Nanobody mutations against a VOC domain-containing protein

The target is a VOC domain-containing protein from Acidobacteriota, possibly one domain of a longer chain.

Target sequence: MSPVAVRSAAQITGIAPQFLVDDLDRAIAYYCDRLGFELDFKYQSFYAGVRRDGFAIHLKHAAKLAADRAHRKQNEHLDAYISVSGIRGLFSEFEMRGAEVIKPLEERPWACLDFYVEDPDGYILCFSEPKA

Starting nanobody: QVQLVESGGGLVQPGGSLRLSCVASGFTISGYVMNWFRQAPGKEREFVAGVNRSGDRTYYADSVKGRFTVSRDDAKNTVYLQMNSLKPEDTGVYYCKRVGPKYDGDLWGQGTQVTVSS

Predicted structure:
């Protein structure tokens, strides 16, 4: 008798963070225009997915997020950690697109490069690549 | 009245050169990211070149690298696009863009026509 739990043949094919946003259209526009995502789907004014390079972020309308934002900023909470290749080119692209860069591209002590952007609802995205 | 006005477009033979200018009025370009886009007939507007706020970094679409140079002269409130070794596929309307601060919308010029024809 195996003590191991049941394991099906099912496979996870994606994971997407869901961000609560005050204004769905504004959030879609930011991710598309400033971060180079493409609109994947939109369900009325409630919900949308944006996608870049096969990876998704989901956006859900919710009113009055101000208190949640203040707490997250105080704790320097990263809302997404995004692994990239070609990060120097991506940083230049984001500068030209007008992304809200809050920490510019820097080398970290653990031999990676990263930069941080903020979205209109205060979510903080870290883009990172191991230094070669 | 805040606006961007492009000039310097025209008809040129393949291999030729043009210099586009984008003059801003109603605001100063100092502190803004400034971009050039182009649109060919029946196609979407595409990024061509950009210069950051301080002018120390530039970025180019792969199709124009080595042939085009973007620059800014904040004292003259003007952005330039030097286009060398022009090809028929460079034909289109060229637009200057001020990238909107923070989350605000962008400001576009009216465009200038560039036609590269043999």
């Amino acid at each position: 008798m195996s003590p191991v739990a049941v394991r099906s043949a099912a496979q996870i094919t994606g994971i997407a963070p869901q961000f609560l946003v005050d204004d769905l259209d504004r959030a879609i526009a930011y991710y598309c225009d400033r971060l180079g995502f493409e609109l994947d789907f939109k369900y009325q004014s409630f919900y949308a997915g944006v996608r870049r390079d096969g990876f998704a972020i989901h956006l859900k309308h919710a009113a009055k997020l101000a208190a949640d934002r203040a707490h997250r900023k105080q704790n320097e909470h990263l809302d997404a950690y995004i692994s990239v290749s070609g990060i120097r080119g991506l940083f230049s692209e984001f500068e030209m697109r007008g992304a809200e860069v809050i920490k510019p591209l820097e080398e970290r002590p653990w031999a990676c490069l990263d930069f941080y952007v903020e979205d209109p609802d205060g979510y903080i995205l870290c883009f990172s690549e191991p230094k070669a | 009245q805040v606006q961007l006005v492009e000039s310097g477009g025209g008809l040129v033979q393949p291999g030729g050169s043009l210099r586009l200018s984008c003059v801003a009025s109603g605001f100063t370009i100092s502190g803004y990211v400034m971009n050039w886009f182009r649109q060919a007939p029946g196609k979407e507007r595409e990024f061509v070149a950009g210069v950051n706020r301080s002018g120390d970094r530039t970025y180019y679409a792969d199709s124009v690298k080595g042939r085009f140079t973007v620059s800014r002269d904040d004292a003259k409130n003007t952005v330039y696009l030097q286009m060398n070794s022009l090809k028929p596929e460079d034909t289109g309307v060229y637009y200057c863009k001020r990238v909107g601060p923070k989350y605000d919308g962008d400001l576009w010029g009216q465009g200038t026509q560039v036609t590269v024809s043999s």

Residues are numbered sequentially along each chain, not by an antibody scheme. Every structure and outcome here is a prediction, with nothing measured in a laboratory.

The starting nanobody sits against two helical stretches of the target and the adjoining loops. Binder V33, F47 and Y59 gather around target M96, whose backbone accepts a hydrogen bond from binder N35, while binder R57 forms a salt bridge with target E95. In CDR3, the backbones of G100, K102 and D104 hydrogen-bond to target R34, and D106 pairs with its charge. Binder V99, K102 and Y103 rest on target G98, E100 and P120, respectively.

Each variant is made from, and compared with, the template: the best design so far. All mutations are in the binder.

1. Problem: What do V99I and K102R do together in CDR3? Solution: The variant ranks far lower. In the template, V99 lies against target G98, while K102 bonds to target R34 and leans on target E100. The variant has no reliable pose. Both mutations keep the chemistry but add bulk, so crowding is possible, though neither can be blamed individually.

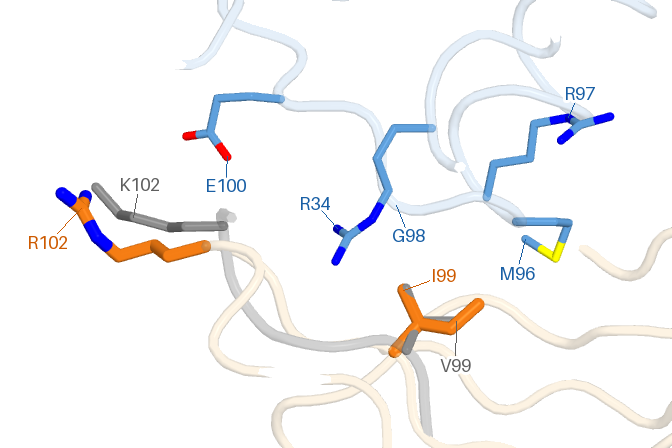
V99I and K102R overlaid on the template's pose near target R34, G98 and E100, with old side chains gray, new ones orange and target residues blue. The close-ups each come from a single predicted structure, whose polar contacts are dashed; only those that persist from model to model count as bonds in the text.

2. Problem: How does N52L in CDR2 fare alongside D104A in CDR3? Solution: The modelled interaction gets weaker. Binder N52 only grazes target E95 and M96, and D104 bonds to target R34 through its backbone. Alanine keeps that backbone, yet the variant cannot be placed with confidence. The lost polar groups may have helped shape the loops.

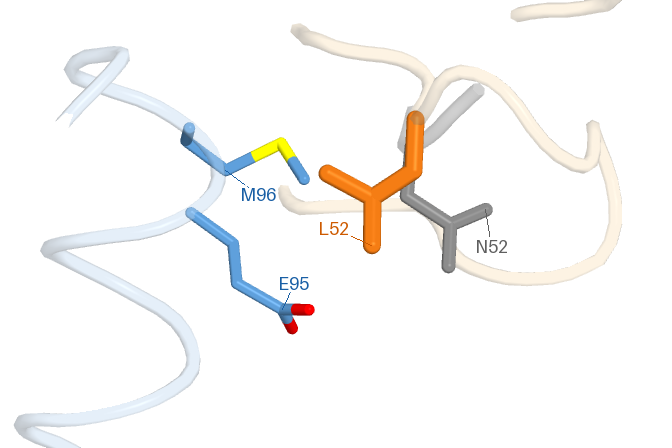
N52L beside target E95 and M96.

3. Problem: What follows from combining G100M with D104R? Solution: The pair is inferior by the score. Both original residues offer backbone hydrogen bonds to target R34, and no dependable pose remains. Reversing a negative charge near that arginine could be unfavorable, as could replacing a flexible glycine.

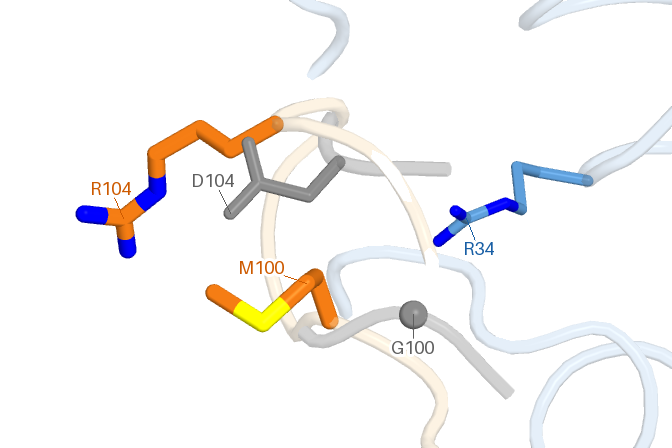
G100M and D104R with target R34.

4. Problem: What happens with G100Q alone? Solution: It is predicted to destabilize the complex greatly. The pose, with its bond from binder G100 to target R34, becomes uncertain. Glycine allows tight approaches and unusual backbone angles, so CDR3 as it sits in this template may not accommodate glutamine.

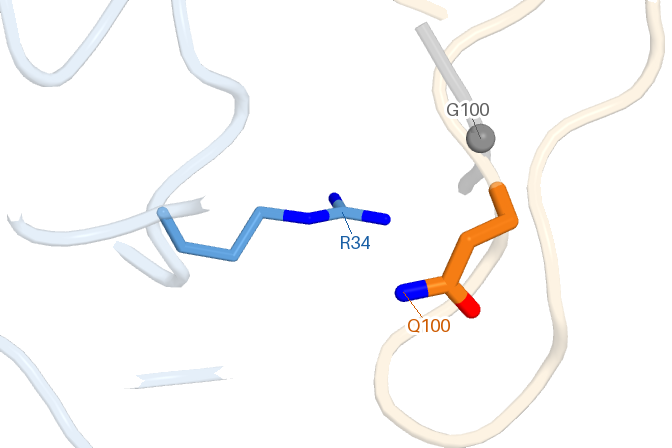
G100Q next to target R34.

5. Problem: Where do G50V, Y59I and G100T rank as a set? Solution: They rank far below the template, without a convincing pose. Binder G50 skims target M96, Y59 covers target S92 and M96, and G100 bonds to target R34. Three β-branched side chains arrive at once, restricting the backbone at both patches, and their effects cannot be separated.

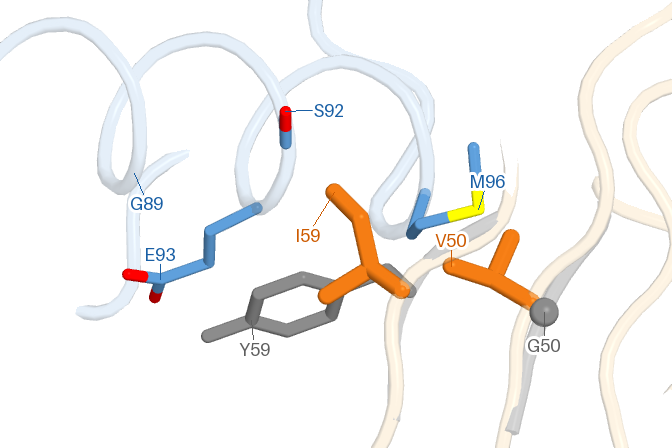
G50V and Y59I overlaid on the template's pose, with target G89, S92, E93 and M96.

6. Problem: What is the effect of G50D in CDR2? Solution: The modelled interaction gets much weaker. Glycine lies at the edge of target M96, whereas the aspartate variant has no trustworthy placement. A carboxylate is costly to bury beside a nonpolar methionine, and there may be little room for any side chain.

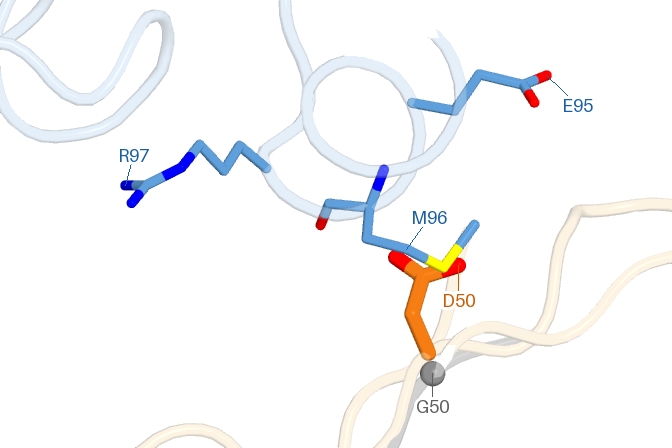
G50D overlaid on the template's pose beside target E95, M96 and R97.

7. Problem: How does CDR3 respond to V99I, G100R and K102R? Solution: This variant is far inferior by the score. The original residues contact target G98, R34 and E100, and the replacements yield no credible pose. Extra positive charge might repel target R34, but V99I and K102R already fare badly without G100R.

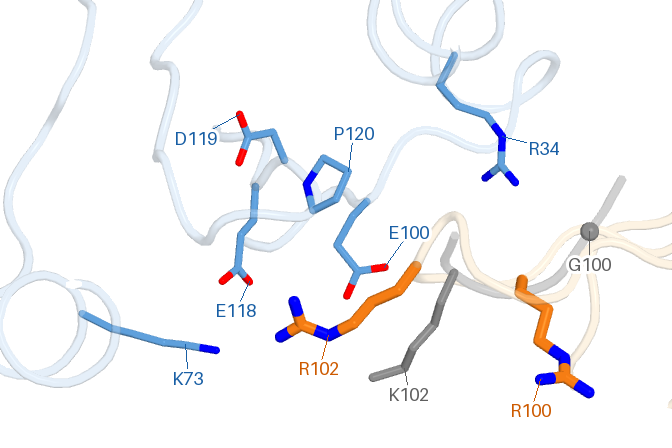
G100R and K102R with target R34, K73, E100, E118, D119 and P120.

8. Problem: What comes of V51E, R57N and V99W? Solution: Together they are predicted to destabilize the complex severely, leaving its arrangement unresolved. Binder V51, marginally in contact with target M96, acquires a charge. Asparagine cannot reproduce the salt bridge from R57 to target E95, and tryptophan is much larger than the valine facing target G98. Any of these could contribute.

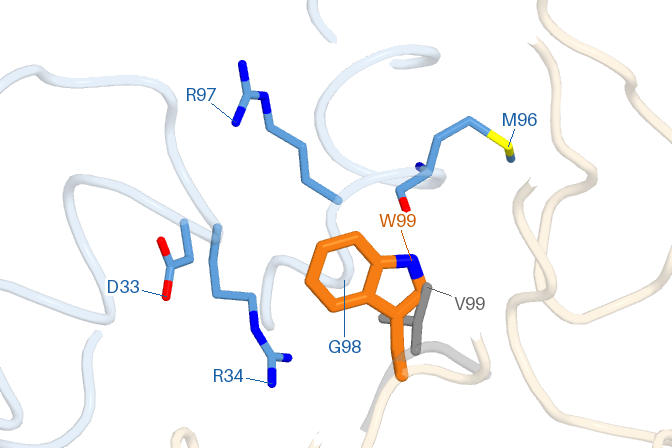
V99W overlaid on the template's pose among target D33, R34, M96, R97 and G98.

9. Problem: How do V33I in CDR1 and Y103F in CDR3 compare with the template? Solution: The variant ranks higher, and the pose shifts. Where Y103 rested on target P120, F103 nestles among target Y30, E100, E118, D119 and P120. Losing the hydroxyl may let the ring settle more fully. Binder I33 only brushes target E95, M96 and G98, whereas valine sat against M96. Binder F47 moves from target M96 to target R97, N52 now presses on target M96, and binder K97 comes near the like-charged target R34. The mutations share the credit, and both enter the template.

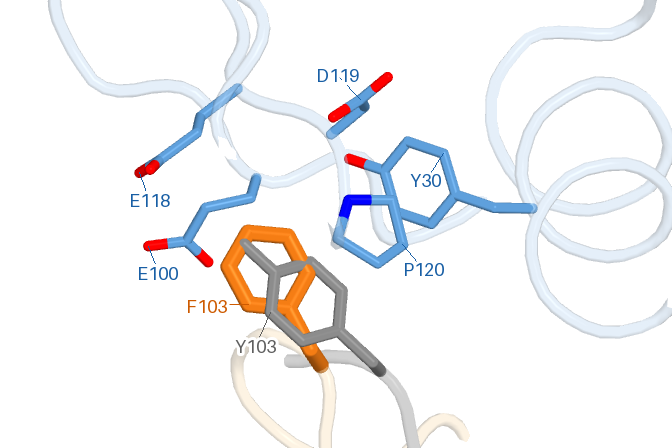
Y103F among target Y30, E100, E118, D119 and P120.

10. Problem: What does I33S do to this template? Solution: The modelled interaction weakens sharply, and the pose is no longer assured. Isoleucine's light contacts with target E95, M96 and G98 do not explain so large a loss. Its nonpolar bulk may support the surrounding binder loops in a way serine cannot.

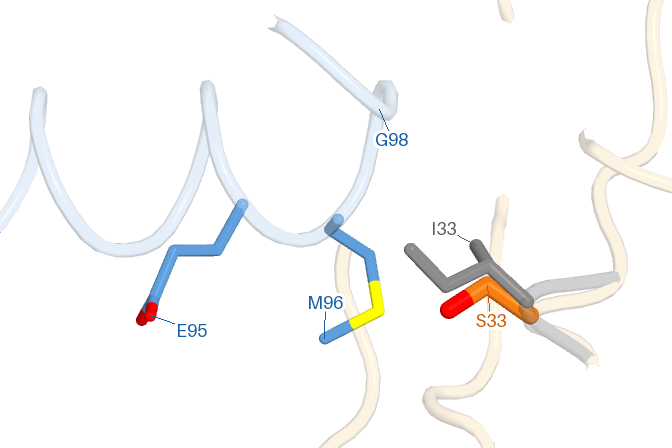
I33S overlaid on the template's pose near target E95, M96 and G98.

11. Problem: How does G100Q fare with I33 and F103 present? Solution: Here it is predicted to stabilize the complex. Binder G100 only grazes target R34 in this template, and Q100 restores the backbone hydrogen bond. Binder R45 gains a salt bridge to target D33, K102 exchanges packing for a salt bridge with target E100, and R57 reaches target M96. The same mutation was very costly in variant 4, so the shifted pose may be what accommodates it. Q100 joins the template.

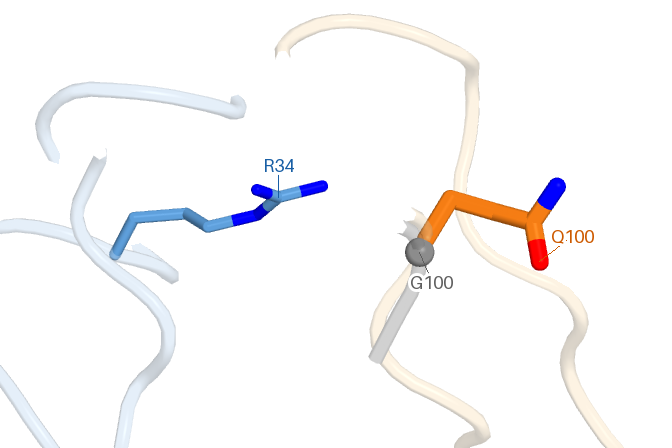
G100Q and target R34.

12. Problem: What is the result of R57I in CDR2? Solution: It ranks far lower, with no clear pose. Arginine pairs with target E95 and lies along target M96. Isoleucine is uncharged, shorter and branched, so it may lack the reach or polarity suited to this spot.

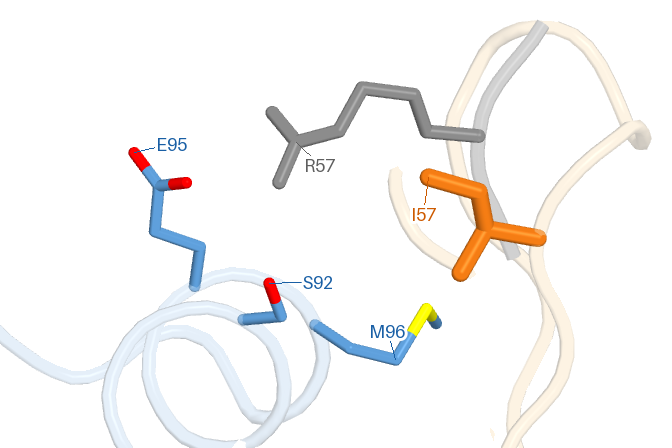
R57I near target S92, E95 and M96.

13. Problem: What happens when F103Y restores the original tyrosine? Solution: The variant is markedly inferior by the score. Phenylalanine fits among target Y30, E100, E118, D119 and P120, while tyrosine leaves the pose in doubt. Only a hydroxyl differs, so it may clash or be buried without a partner. The starting pose accepted tyrosine, which suggests the preference belongs to the present arrangement.

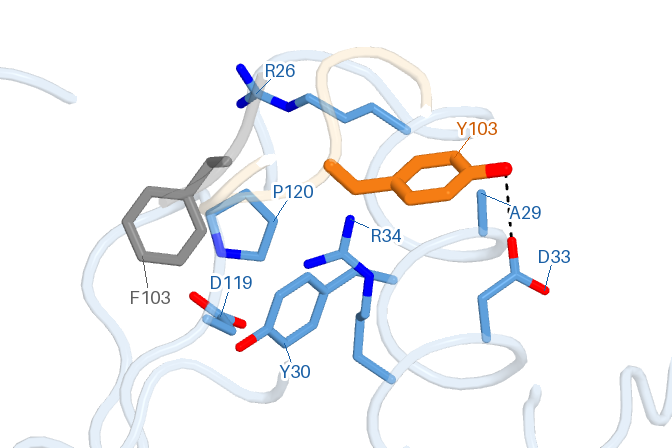
F103Y with target R26, A29, Y30, D33, R34, D119 and P120.

14. Problem: How do T58D and Y59A affect the design? Solution: The ranking is about the same. Binder D58 skims target S92 and M96, much as threonine skimmed M96. A59 keeps the contact with target M96 but loses tyrosine's contact with target E93. The ring appears dispensable, unless D58 compensates. Neither mutation is kept.

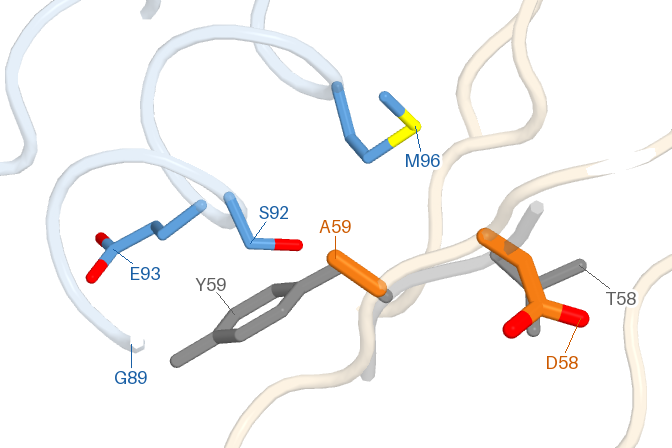
T58D and Y59A beside target G89, S92, E93 and M96.

15. Problem: What do V99Q and D106S do in CDR3? Solution: They are predicted to destabilize the complex heavily, and no firm pose emerges. Binder V99 nestles against target R34 and G98, while D106 forms a salt bridge with R34 despite lying near the like-charged target D33. Serine removes that repulsion but also the bridge, and glutamine replaces a compact nonpolar group. Either loss could matter.

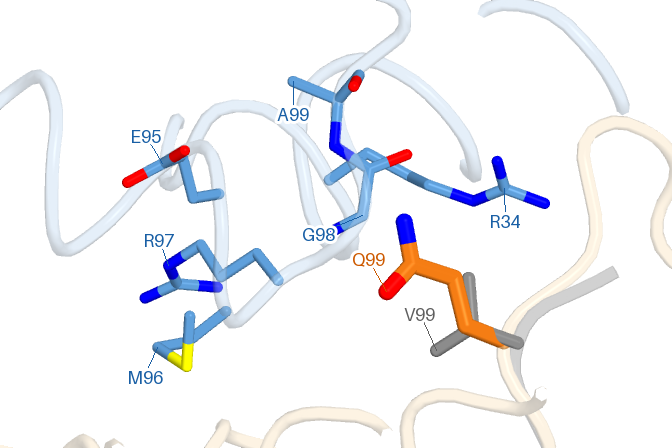
V99Q overlaid on the template's pose near target R34, E95, M96, R97 and G98.

16. Problem: Where does I33H paired with K102Y stand? Solution: It ranks well below the template and lacks a reliable pose. Tyrosine cannot replace the salt bridge from binder K102 to target E100, and it might disturb the backbone bond to target R34. Histidine puts a polar ring where I33 brushes target M96. Since serine is also unfavorable at binder position 33, the lysine's loss need not be the cause.

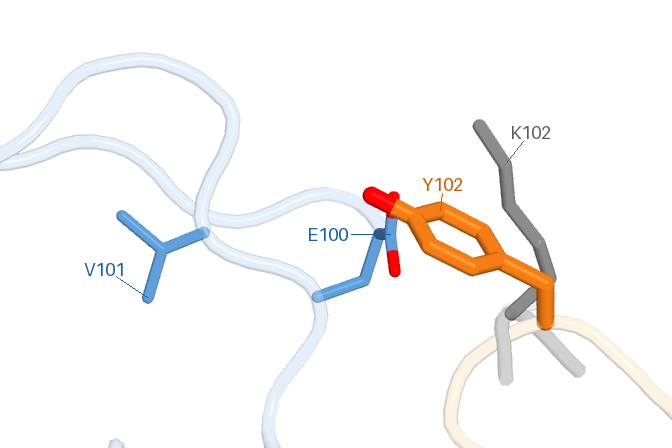
K102Y overlaid on the template's pose beside target E100 and V101.

17. Problem: What does Y59W change? Solution: The modelled interaction is essentially unchanged. Tryptophan keeps tyrosine's contacts with target E93 and M96 and extends to target G89 and S92. Taken with variant 14, this suggests a tolerant position where covering more helix adds little. The template retains tyrosine.

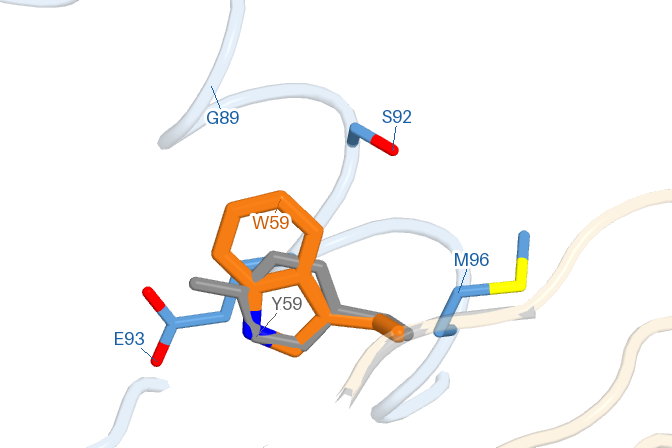
Y59W against target G89, S92, E93 and M96.

18. Problem: How does CDR2 fare with R53P, S54K and R57K? Solution: The variant is superior by the score. Binder positions 53 and 54 make no persistent target contact before or after. K57 still lies along target M96 but lacks arginine's salt bridge to target E95, so that bridge is not essential here. Binder K102 also regains packing against target E100. These contacts do not clearly explain the gain. Proline may stiffen the loop, but no mutation is isolated, and all three are carried forward.

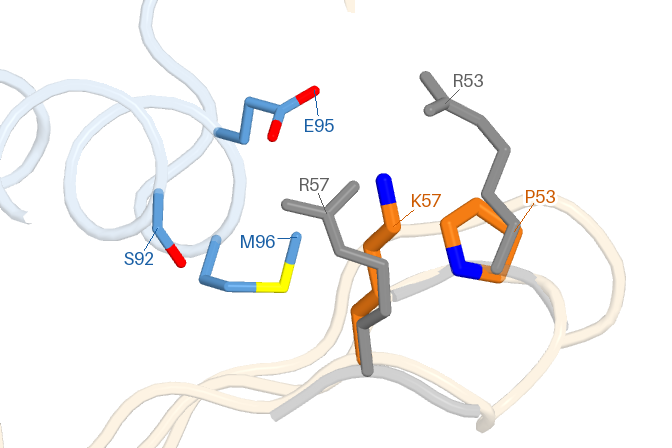
R53P and R57K with target S92, E95 and M96.

Variant 18 is the best design overall. It carries V33I, R53P, S54K, R57K, G100Q and Y103F, ranks far higher than the start, and has a confidently predicted interface.

Final nanobody: QVQLVESGGGLVQPGGSLRLSCVASGFTISGYIMNWFRQAPGKEREFVAGVNPKGDKTYYADSVKGRFTVSRDDAKNTVYLQMNSLKPEDTGVYYCKRVQPKFDGDLWGQGTQVTVSS

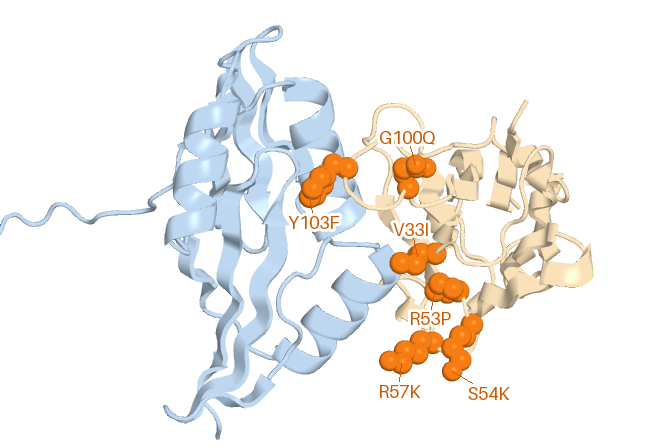
The final complex, with the target pale blue, the binder pale orange and side chains that differ from the start as orange spheres.

The predictions favor a binder that holds three parts of this target. Around target R34, they favor backbone hydrogen bonds from binder Q100 and K102, a compact nonpolar V99 and an acidic D106, with binder R45 and F37 meeting target D33. At the patch around target Y30 and P120, they favor phenylalanine at binder position 103, with K102 pairing with target E100. Around target M96, they favor the hydrogen bond from binder N35, packing by N52, and a long, flexible, basic residue at 57, with binder F47 on target R97. Binder position 33 does best with an aliphatic side chain and 50 as glycine, while 59 tolerates a range of sizes.

The predictions disfavor serine at binder position 33, aspartate at 50, isoleucine at 57 and, in the shifted pose, tyrosine at 103. Every variant replacing V99 also ranks far lower, though always with other mutations present. Glutamine at 100 is favored only once I33 and F103 are in place, so these preferences depend on the template that carries them.